# Substitutions in a minibinder against a DUF4265 protein

A glutamate stood out at this site, a charged side chain on a β-sheet surface rich in valine and other nonpolar residues. It belonged to the target, a DUF4265 domain-containing protein from Betaproteobacteria, whose partner here was an 84-residue minibinder.

Target sequence: MHLFSENLAVEVSSYYRNIVLGHGATPKVFTMVNSDGDQYLFFIDDLQMERADEDQFLAYIVKEHDAVTYARGTLVIVEKNQQFIEFAVVDKDDEQAIVCSAELTRDMEDKPIGLSEFEKTLVKRDSIVFGHLYDPVKLSDEKIEDFESLWEEMKPKILHRTMGL

Starting binder: MRTFVARFEHDGREVSIYFDEDDDGDDEAVIILIDGEEREIPADYDAYAALKHGESPAAKKLIEAVAAIAGISPDELLEIILSQ

Modelled complex:
Amino acid sequence: MHLFSENLAVEVSSYYRNIVLGHGATPKVFTMVNSDGDQYLFFIDDLQMERADEDQFLAYIVKEHDAVTYARGTLVIVEKNQQFIEFAVVDKDDEQAIVCSAELTRDMEDKPIGLSEFEKTLVKRDSIVFGHLYDPVKLSDEKIEDFESLWEEMKPKILHRTMGL
Amino acid sequence: MRTFVARFEHDGREVSIYFDEDDDGDDEAVIILIDGEEREIPADYDAYAALKHGESPAAKKLIEAVAAIAGISPDELLEIILSQ
């Protein structure tokens, strides 16, 4: 397990707690870190892409920024009334991934009012639907140009910082 | 559009499980067919995706709901899903 994987799990847990309980939102979150600790974080919701294009874009930026660890999180709903915040942390050189999950509680007006502690579980990376972002992706020159333009448009909404380890 | 999850026989009845994903993203659900009779459990794509590892609380809740309809234990259902 890479050092960034454990630290990213802690950081994303704290970030989600703040967004959910502090701002009442449940966005899809993506973050990635390179070997120097350079980190990008943004809401996947802001991409406004179909799932297949979204996966290609994420794989592209993971490669372009030499990410060694990434995390993707989202709201998960089962039977309408069972809700969780779940994210997975994927390391480039690890066959296992970290899945973190917390149960979300809402009031009668559907406002988030409770989020349990995140429970951490190790799973096989191959069992994560988005665990293959390091795999090569064939992209046309036009698609690459579109993705680079999108990344530039996204910059005002992207948090960029150096991870403090 | 329906993605195959599992097929097995239990108590002489054929059980088939699919994930039904609407093109516009509405009304996503796990579909259970018992000798062709259809039942469903609302679940979004990310809940369905968690079934591939079966380890998160969300995956476990979905497995419990599906197993109850299928008439088998959650542990037995998970083993069937992971063996597909």
């Amino acid at each position: 397990m890479h050092l960034f994987s454990e630290n990213l799990a802690v950081e994303v847990s704290s970030y989600y707690r703040n967004i959910v309980l502090g701002h009442g939102a449940t966005p899809k979150v993506f973050t990635m870190v390179n070997s120097d600790g350079d980190q990008y974080l943004f809401f996947i919701d802001d991409l406004q892409m179909e799932r297949a294009d979204e996966d290609q874009f994420l794989a592209y930026i993971v490669k372009e920024h030499d990410a060694v660890t990434y995390a993707r999180g989202t709201l998960v709903i089962v039977e309408k009334n069972q809700q969780f915040i779940e994210f997975a942390v994927v390391d480039k050189d690890d066959e296992q991934a970290i899945v973190c999950s917390a149960e979300l509680t809402r009031d009668m007006e559907d406002k988030p009012i409770g989020l349990s502690e995140f429970e951490k579980t190790l799973v096989k990376r191959d069992s994560i639907v988005f665990g293959h972002l390091y795999d090569p992706v064939k992209l046309s020159d036009e698609k690459i140009e579109d993705f680079e333009s999108l990344w530039e448009e996204m910059k005002p909404k992207i948090l960029h910082r150096t991870m403090g380890l | 559009m329906r993605t195959f999850v599992a097929r097995f026989e239990h108590d002489g009845r054929e059980v088939s499980i699919y994930f039904d994903e609407d093109d516009d993203g509405d009304d996503e659900a796990v579909i259970i067919l018992i000798d062709g009779e259809e039942r469903e459990i609302p679940a979004d794509y990310d809940a369905y995706a968690a079934l591939k590892h079966g380890e998160s609380p969300a995956a476990k809740k979905l497995i419990e709901a599906v197993a109850a309809i299928a008439g088998i234990s959650p542990d037995e259902l998970l083993e069937i899903i992971l063996s597909q």

All structures and effects on binding were computed, not measured.

In the starting model, that glutamate, target Glu86, formed hydrogen bonds with binder Ser56 and the backbone of binder Ala58. The binder's first two helices covered nonpolar target residues, while binder Glu21 and Glu28 paired with target Arg51. Each candidate was made from, and compared with, the best design so far, called the incumbent.

## Candidate 1: p.His53Asn

As a result of p.His53Asn, some predicted affinity toward the target was lost. In a binder loop, His53 had rested against target Val99 and Val123. The smaller asparagine kept Val99 and hydrogen-bonded to target Glu86, but let go of Val123, and binder Glu55 lost its packing too. The new hydrogen bond apparently could not pay for a more loosely seated loop.

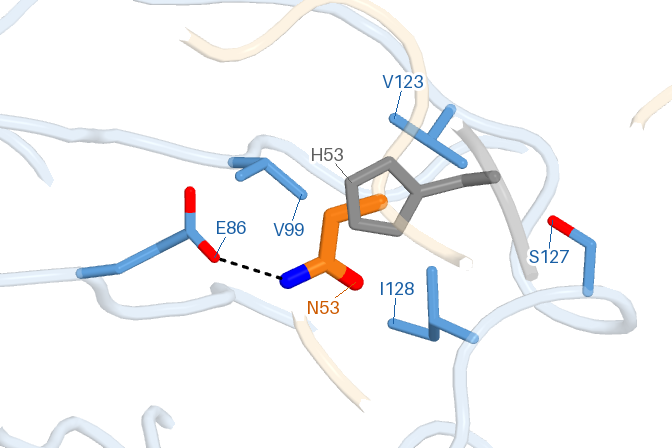
Binder p.His53Asn, with the old side chain in gray, the new one in orange, and target residues including Glu86, Val99 and Val123 in blue. Here and below, any dashes link polar atoms that lie close in one sampled model; only those that persist from model to model count as bonds in the text.

## Candidate 2: p.Asp46Thr

Per the model, p.Asp46Thr probably impaired recognition of the target. Asp46, in the binder's first helix, had formed a salt bridge with target Arg72 and touched target Thr74 and Val76. Threonine preserved the packing but not the ion pair, suggesting that the charge mattered.

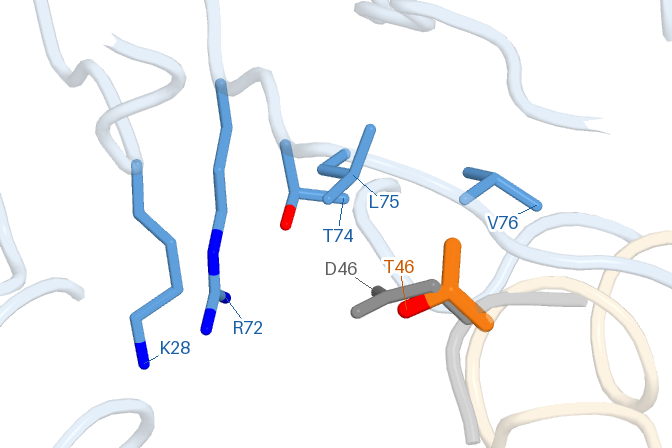
Binder p.Asp46Thr near target Lys28, Arg72, Thr74 and Val76.

## Candidate 3: p.Ser56Asp

Swapped into the incumbent, p.Ser56Asp severely impaired predicted binding. The serine, in the loop before the binder's second helix, had hydrogen-bonded to target Glu86. The candidate could not be placed reliably, but repulsion is a plausible cause, since a hydroxyl donor became a carboxylate facing another carboxylate.

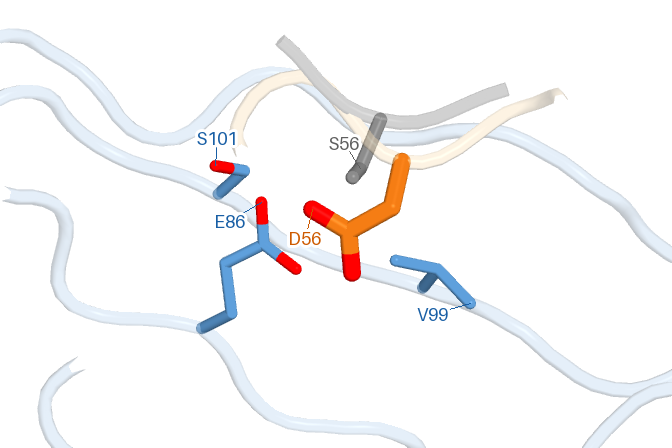
Binder p.Ser56Asp laid onto the incumbent's pose, with target Glu86, Val99 and Ser101.

## Candidate 4: p.His53Arg

What p.His53Arg did, basically, was reduce modelled binding. The arginine touched target Ser127 instead of Val99 and Val123. A long, charged side chain seemed a poor replacement for a compact ring against those valines.

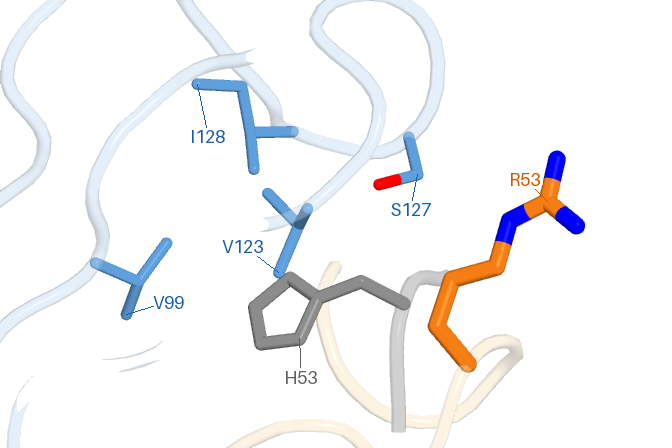
Binder p.His53Arg beside target Val99, Val123 and Ser127.

## Candidate 5: p.Asp46Leu and p.Lys52Arg

As a result of p.Asp46Leu and p.Lys52Arg, computed affinity fell sharply. In the binder's first helix, Asp46 had paired with target Arg72, and Lys52 had leaned on target Val129. Leucine cannot form a salt bridge, but with paired substitutions and no dependable structure, the loss could not be assigned to either.

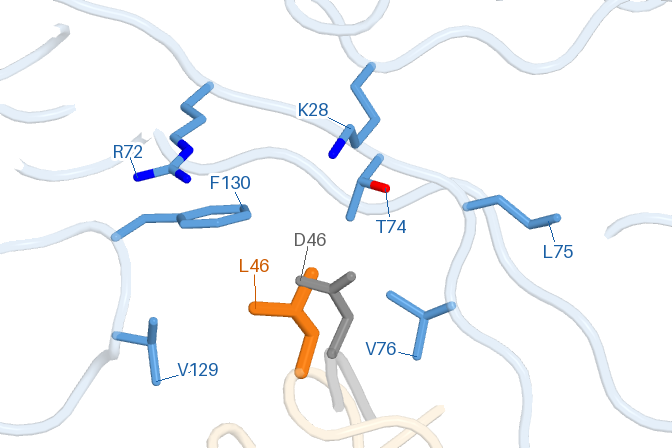
Binder p.Asp46Leu among target Arg72, Thr74, Val76 and Phe130.

## Candidate 6: p.Asp46Pro and p.Leu62Tyr

Per the model, p.Asp46Pro with p.Leu62Tyr probably impaired recognition severely. Proline removed the charge facing target Arg72 and a backbone NH, while tyrosine added bulk where Leu62, in the binder's second helix, had met target Val78. Either could have hurt, and the arrangement of the complex was left uncertain.

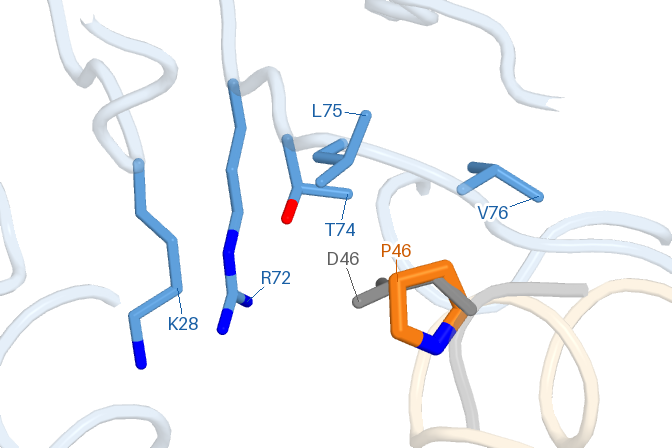
Binder p.Asp46Pro near target Arg72, Thr74 and Val76.

## Candidate 7: p.Ala58Asn

Introduced into the incumbent, p.Ala58Asn greatly weakened predicted binding. Ala58, early in the binder's second helix, had nestled against target Val76 and Phe84, its backbone bonded to target Glu86. No trustworthy pose emerged, but asparagine was plausibly too large and polar for the space a methyl group had filled.

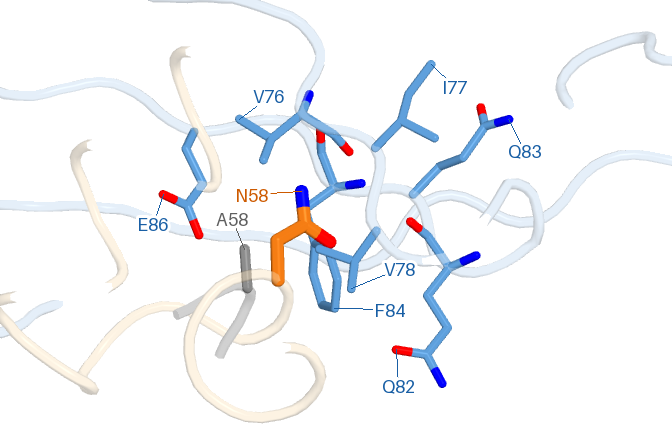
Binder p.Ala58Asn laid onto the incumbent's pose, with target Val76, Phe84 and Glu86.

## Candidate 8: p.Pro57Ile

The effect of p.Pro57Ile was to reduce expected binding. Pro57 began the binder's second helix and lay against target Phe84 and Ser101. Isoleucine is also nonpolar, though its β-branched shape may have fitted awkwardly. The placement was too uncertain to confirm this.

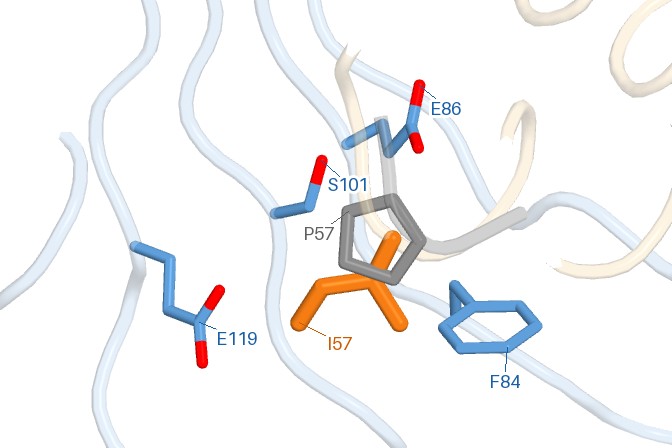
Binder p.Pro57Ile beside target Phe84, Ser101 and Glu119.

## Candidate 9: p.Ile41Thr and p.Ala58Gly

With p.Ile41Thr and p.Ala58Gly, much predicted affinity was lost. Ile41, on the binder's fourth strand, had touched target Glu79. Threonine made that position smaller and more polar, while glycine removed the methyl group facing target Val76 and Phe84 and may have loosened the helix. The model settled on no reliable complex, and the two effects could not be separated.

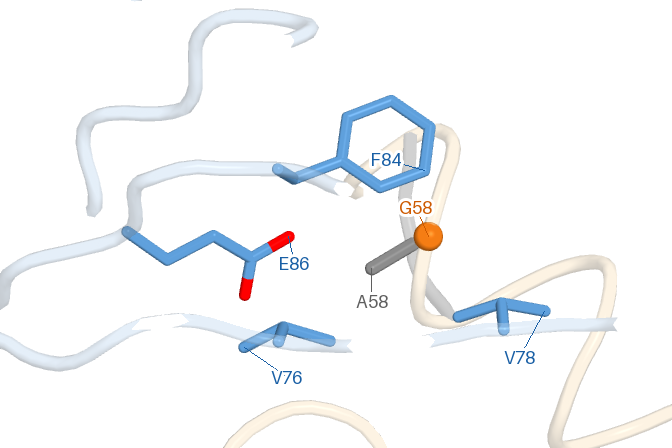
Binder p.Ala58Gly near target Val76, Val78, Phe84 and Glu86.

## Candidate 10: p.Asp46Phe

According to the model, p.Asp46Phe probably impaired recognition. The ring retained contact with target Thr74 and Val76 and reached target Glu86 and Phe130, but the salt bridge to target Arg72 disappeared. Broader packing apparently did not replace complementary charge.

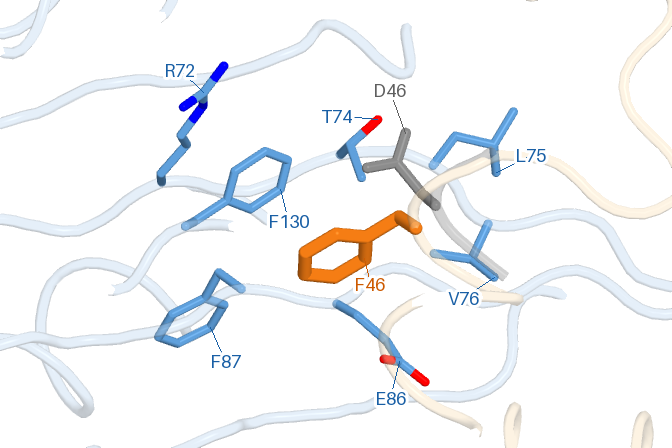
Binder p.Asp46Phe among target Arg72, Thr74, Val76, Glu86 and Phe130.

## Candidate 11: p.Glu28Asp and p.Glu55Arg

Swapped into the incumbent, p.Glu28Asp and p.Glu55Arg boosted predicted binding. Both lay in binder loops. The shorter Asp28 gave up the salt bridge to target Arg51, whereas Arg55 maintained the packing against target Thr121 and Val123 and added a backbone hydrogen bond to Thr121. That bond may have helped, but neither substitution was tested alone. Both were carried forward in the new incumbent.

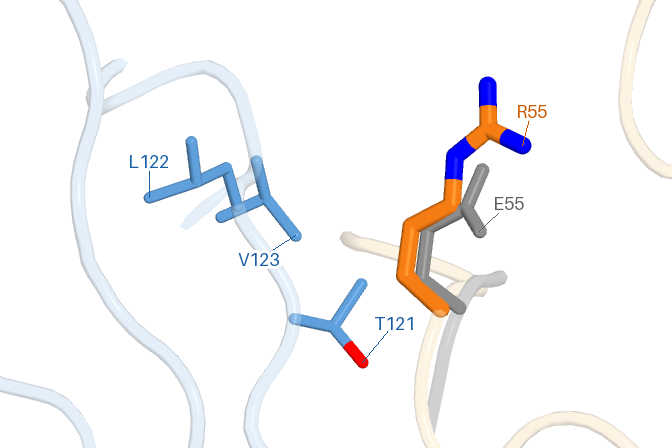
Binder p.Glu55Arg beside target Thr121, Leu122 and Val123.

## Candidate 12: p.Glu40His

What p.Glu40His did, basically, was leave modelled binding about as it was. Neither side chain at this position on the binder's fourth strand made lasting contact with the target, which probably explains the indifference. The substitution was not kept.

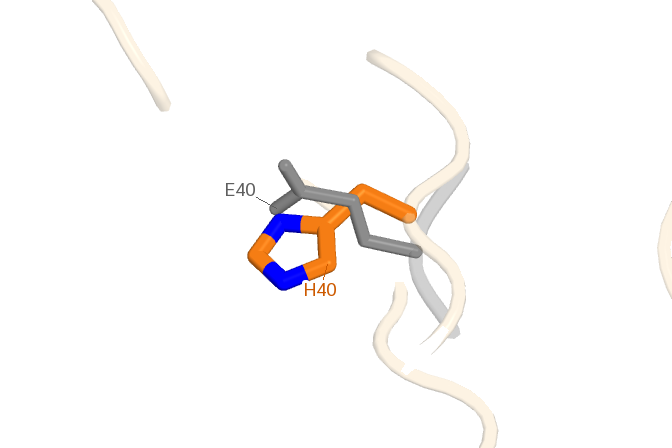
Binder p.Glu40His, with no target residue close enough to be drawn.

## Candidate 13: p.His53Asn

As a result of p.His53Asn, now made in the new incumbent, predicted affinity declined. Here binder His53 already hydrogen-bonded to target Glu86 and touched target Val99, Val123, Ser127 and Ile128. Asparagine held only Glu86 and Val99, and binder Pro42 lost its backbone bond to target Glu79. The amide seemed to reproduce the ring's polar role without its breadth of packing.

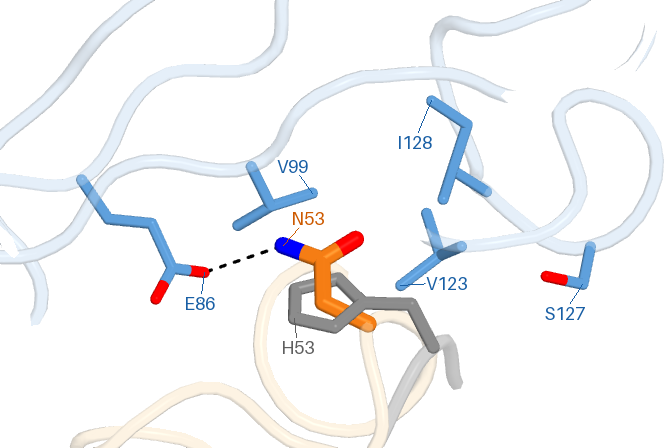
Binder p.His53Asn among target Glu86, Val99, Val123, Ser127 and Ile128.

## Candidate 14: p.Glu21Ile

Per the model, p.Glu21Ile probably impaired recognition, and by a wide margin. Glu21, on the binder's second strand, had formed a salt bridge with target Arg51, which isoleucine only grazed. With binder Asp28 already disengaged, the arginine was presumably left without an acidic partner on the binder.

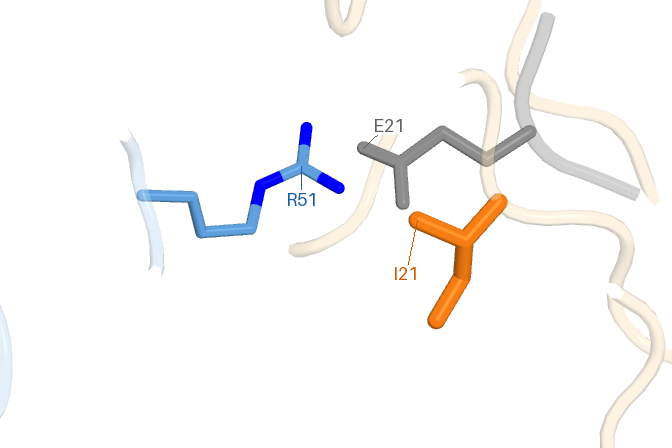
Binder p.Glu21Ile facing target Arg51.

## Candidate 15: p.Asp44Glu and p.His53Asn

Placed together in the incumbent, p.Asp44Glu and p.His53Asn strongly impaired computed binding. Asp44, in a binder loop, had only brushed target Leu75 and Ile77, while binder His53 had engaged target Glu86 and its neighbours. Since p.His53Asn alone had cost less, the longer acid probably added to the damage, though there was no reliable structure to show how.

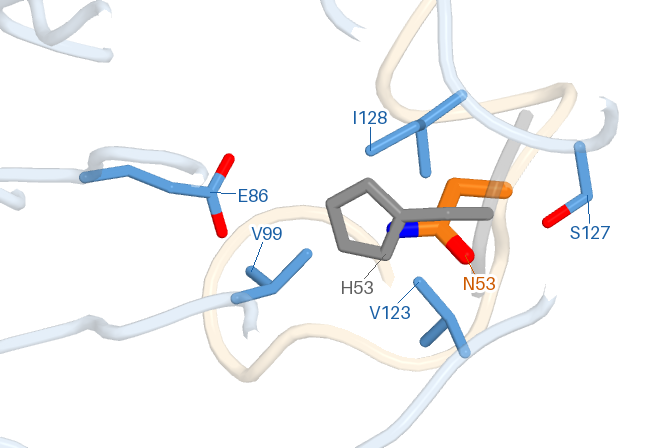
Binder p.His53Asn near target Glu86, Val99 and Ile128.

## Candidate 16: p.Ala58Trp

What p.Ala58Trp did was sharply reduce predicted binding. Binder Ala58 had sat against target Phe84, where an indole ring probably had no room, and the candidate could not be positioned with confidence. As with asparagine, enlarging this residue appeared to prevent a close approach.

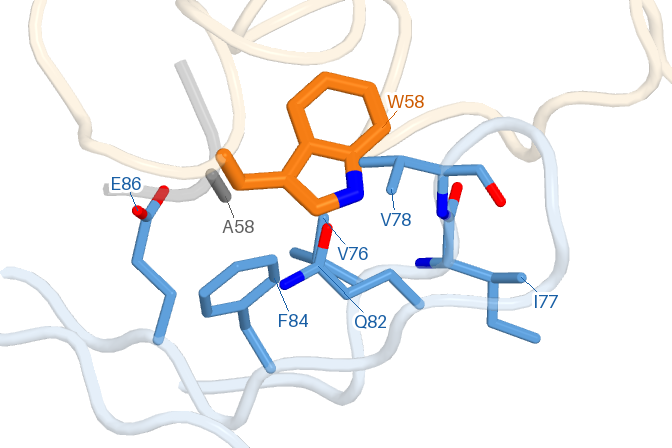
Binder p.Ala58Trp among target Val76, Val78, Phe84 and Glu86.

## Candidate 17: p.Asp46Met

Following p.Asp46Met, some expected affinity was lost. In this incumbent, binder Asp46 hydrogen-bonded to target Thr74. Methionine kept the packing against target Thr74 and Val76 but not that bond. Binder Arg55 also lost its backbone bond to target Thr121, although binder Asp44 gained bonds to target Ile77. Again, a neutral side chain seemed unable to stand in for the carboxylate.

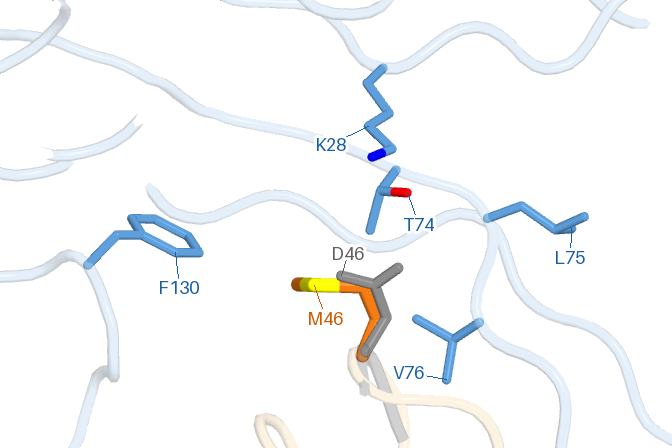
Binder p.Asp46Met near target Lys28, Thr74, Val76 and Phe130.

## Candidate 18: p.Pro57Leu

Per the model, p.Pro57Leu probably enhanced recognition of the target. Leucine kept proline's contacts with target Phe84, Ser101 and Glu119, reached target Ala102, and made a backbone hydrogen bond to Ser101. The binder's first helix gained packing against target Phe130, while its fourth strand released target Glu79.

Replacing proline frees a backbone NH, but isoleucine would have done that too and had fared worse, albeit in the starting design. Leucine's shape, branching farther from the backbone, may therefore have mattered. The substitution was kept.

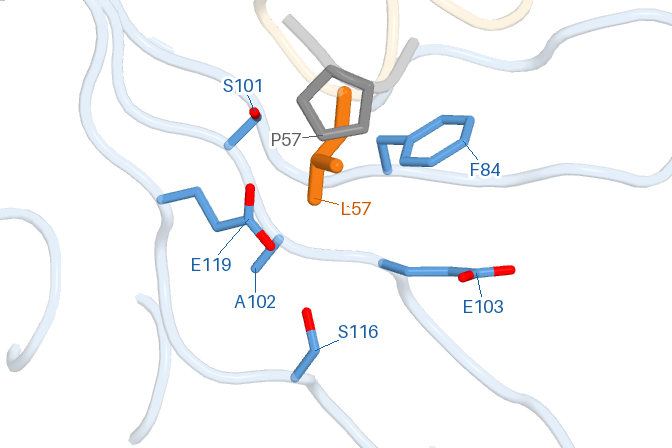
Binder p.Pro57Leu beside target Phe84, Ser101, Ala102 and Glu119.

## The final design: p.Glu28Asp, p.Glu55Arg and p.Pro57Leu

Candidate 18 was the best design overall. Its predicted binding was far better than that of the starting design, and its interface was modelled with confidence.

Final binder: MRTFVARFEHDGREVSIYFDEDDDGDDDAVIILIDGEEREIPADYDAYAALKHGRSLAAKKLIEAVAAIAGISPDELLEIILSQ

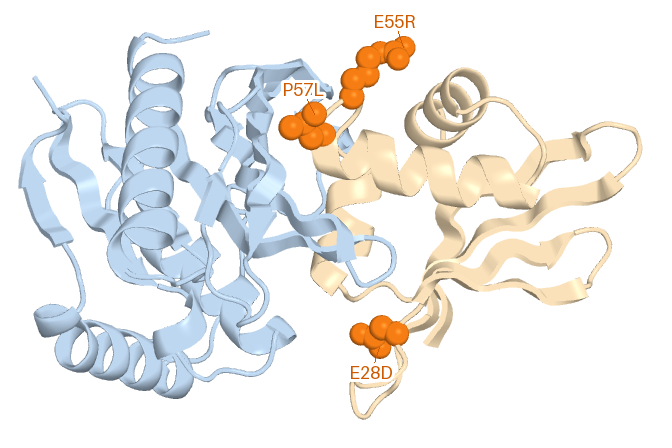
The final complex, with the target in pale blue, the binder in pale orange, and the side chains from p.Glu28Asp, p.Glu55Arg and p.Pro57Leu as orange spheres.

## What this target wanted from a binder

The predictions favored acids opposite the target's basic residues. Binder Glu21 paired with target Arg51, and in the final model binder Asp46 bridged target Lys28 and Arg72 while hydrogen-bonding to target Thr74. Around target Glu86, they favored hydrogen-bond donors: the binder's His53 ring, Ser56 hydroxyl and Ala58 backbone.

Against target Phe84, the preferred binder residues were leucine at 57 and a small alanine at 58. Binder Tyr45, Tyr48 and Ala49 covered the target loop bearing Val129 and Phe130, and binder Lys61 and Leu62 met target Val78, though none of these five was varied alone. Binder Asp28 and Arg55 were favored only as a pair, and neither held a steady contact in the final model.

The predictions disfavored neutral replacements for the binder's acids at 21 and 46, an acid at 56, asparagine or arginine at 53, isoleucine at 57, and added bulk at 58. Extra contacts were no guarantee of improvement when they came at the expense of a matched charge or a close fit.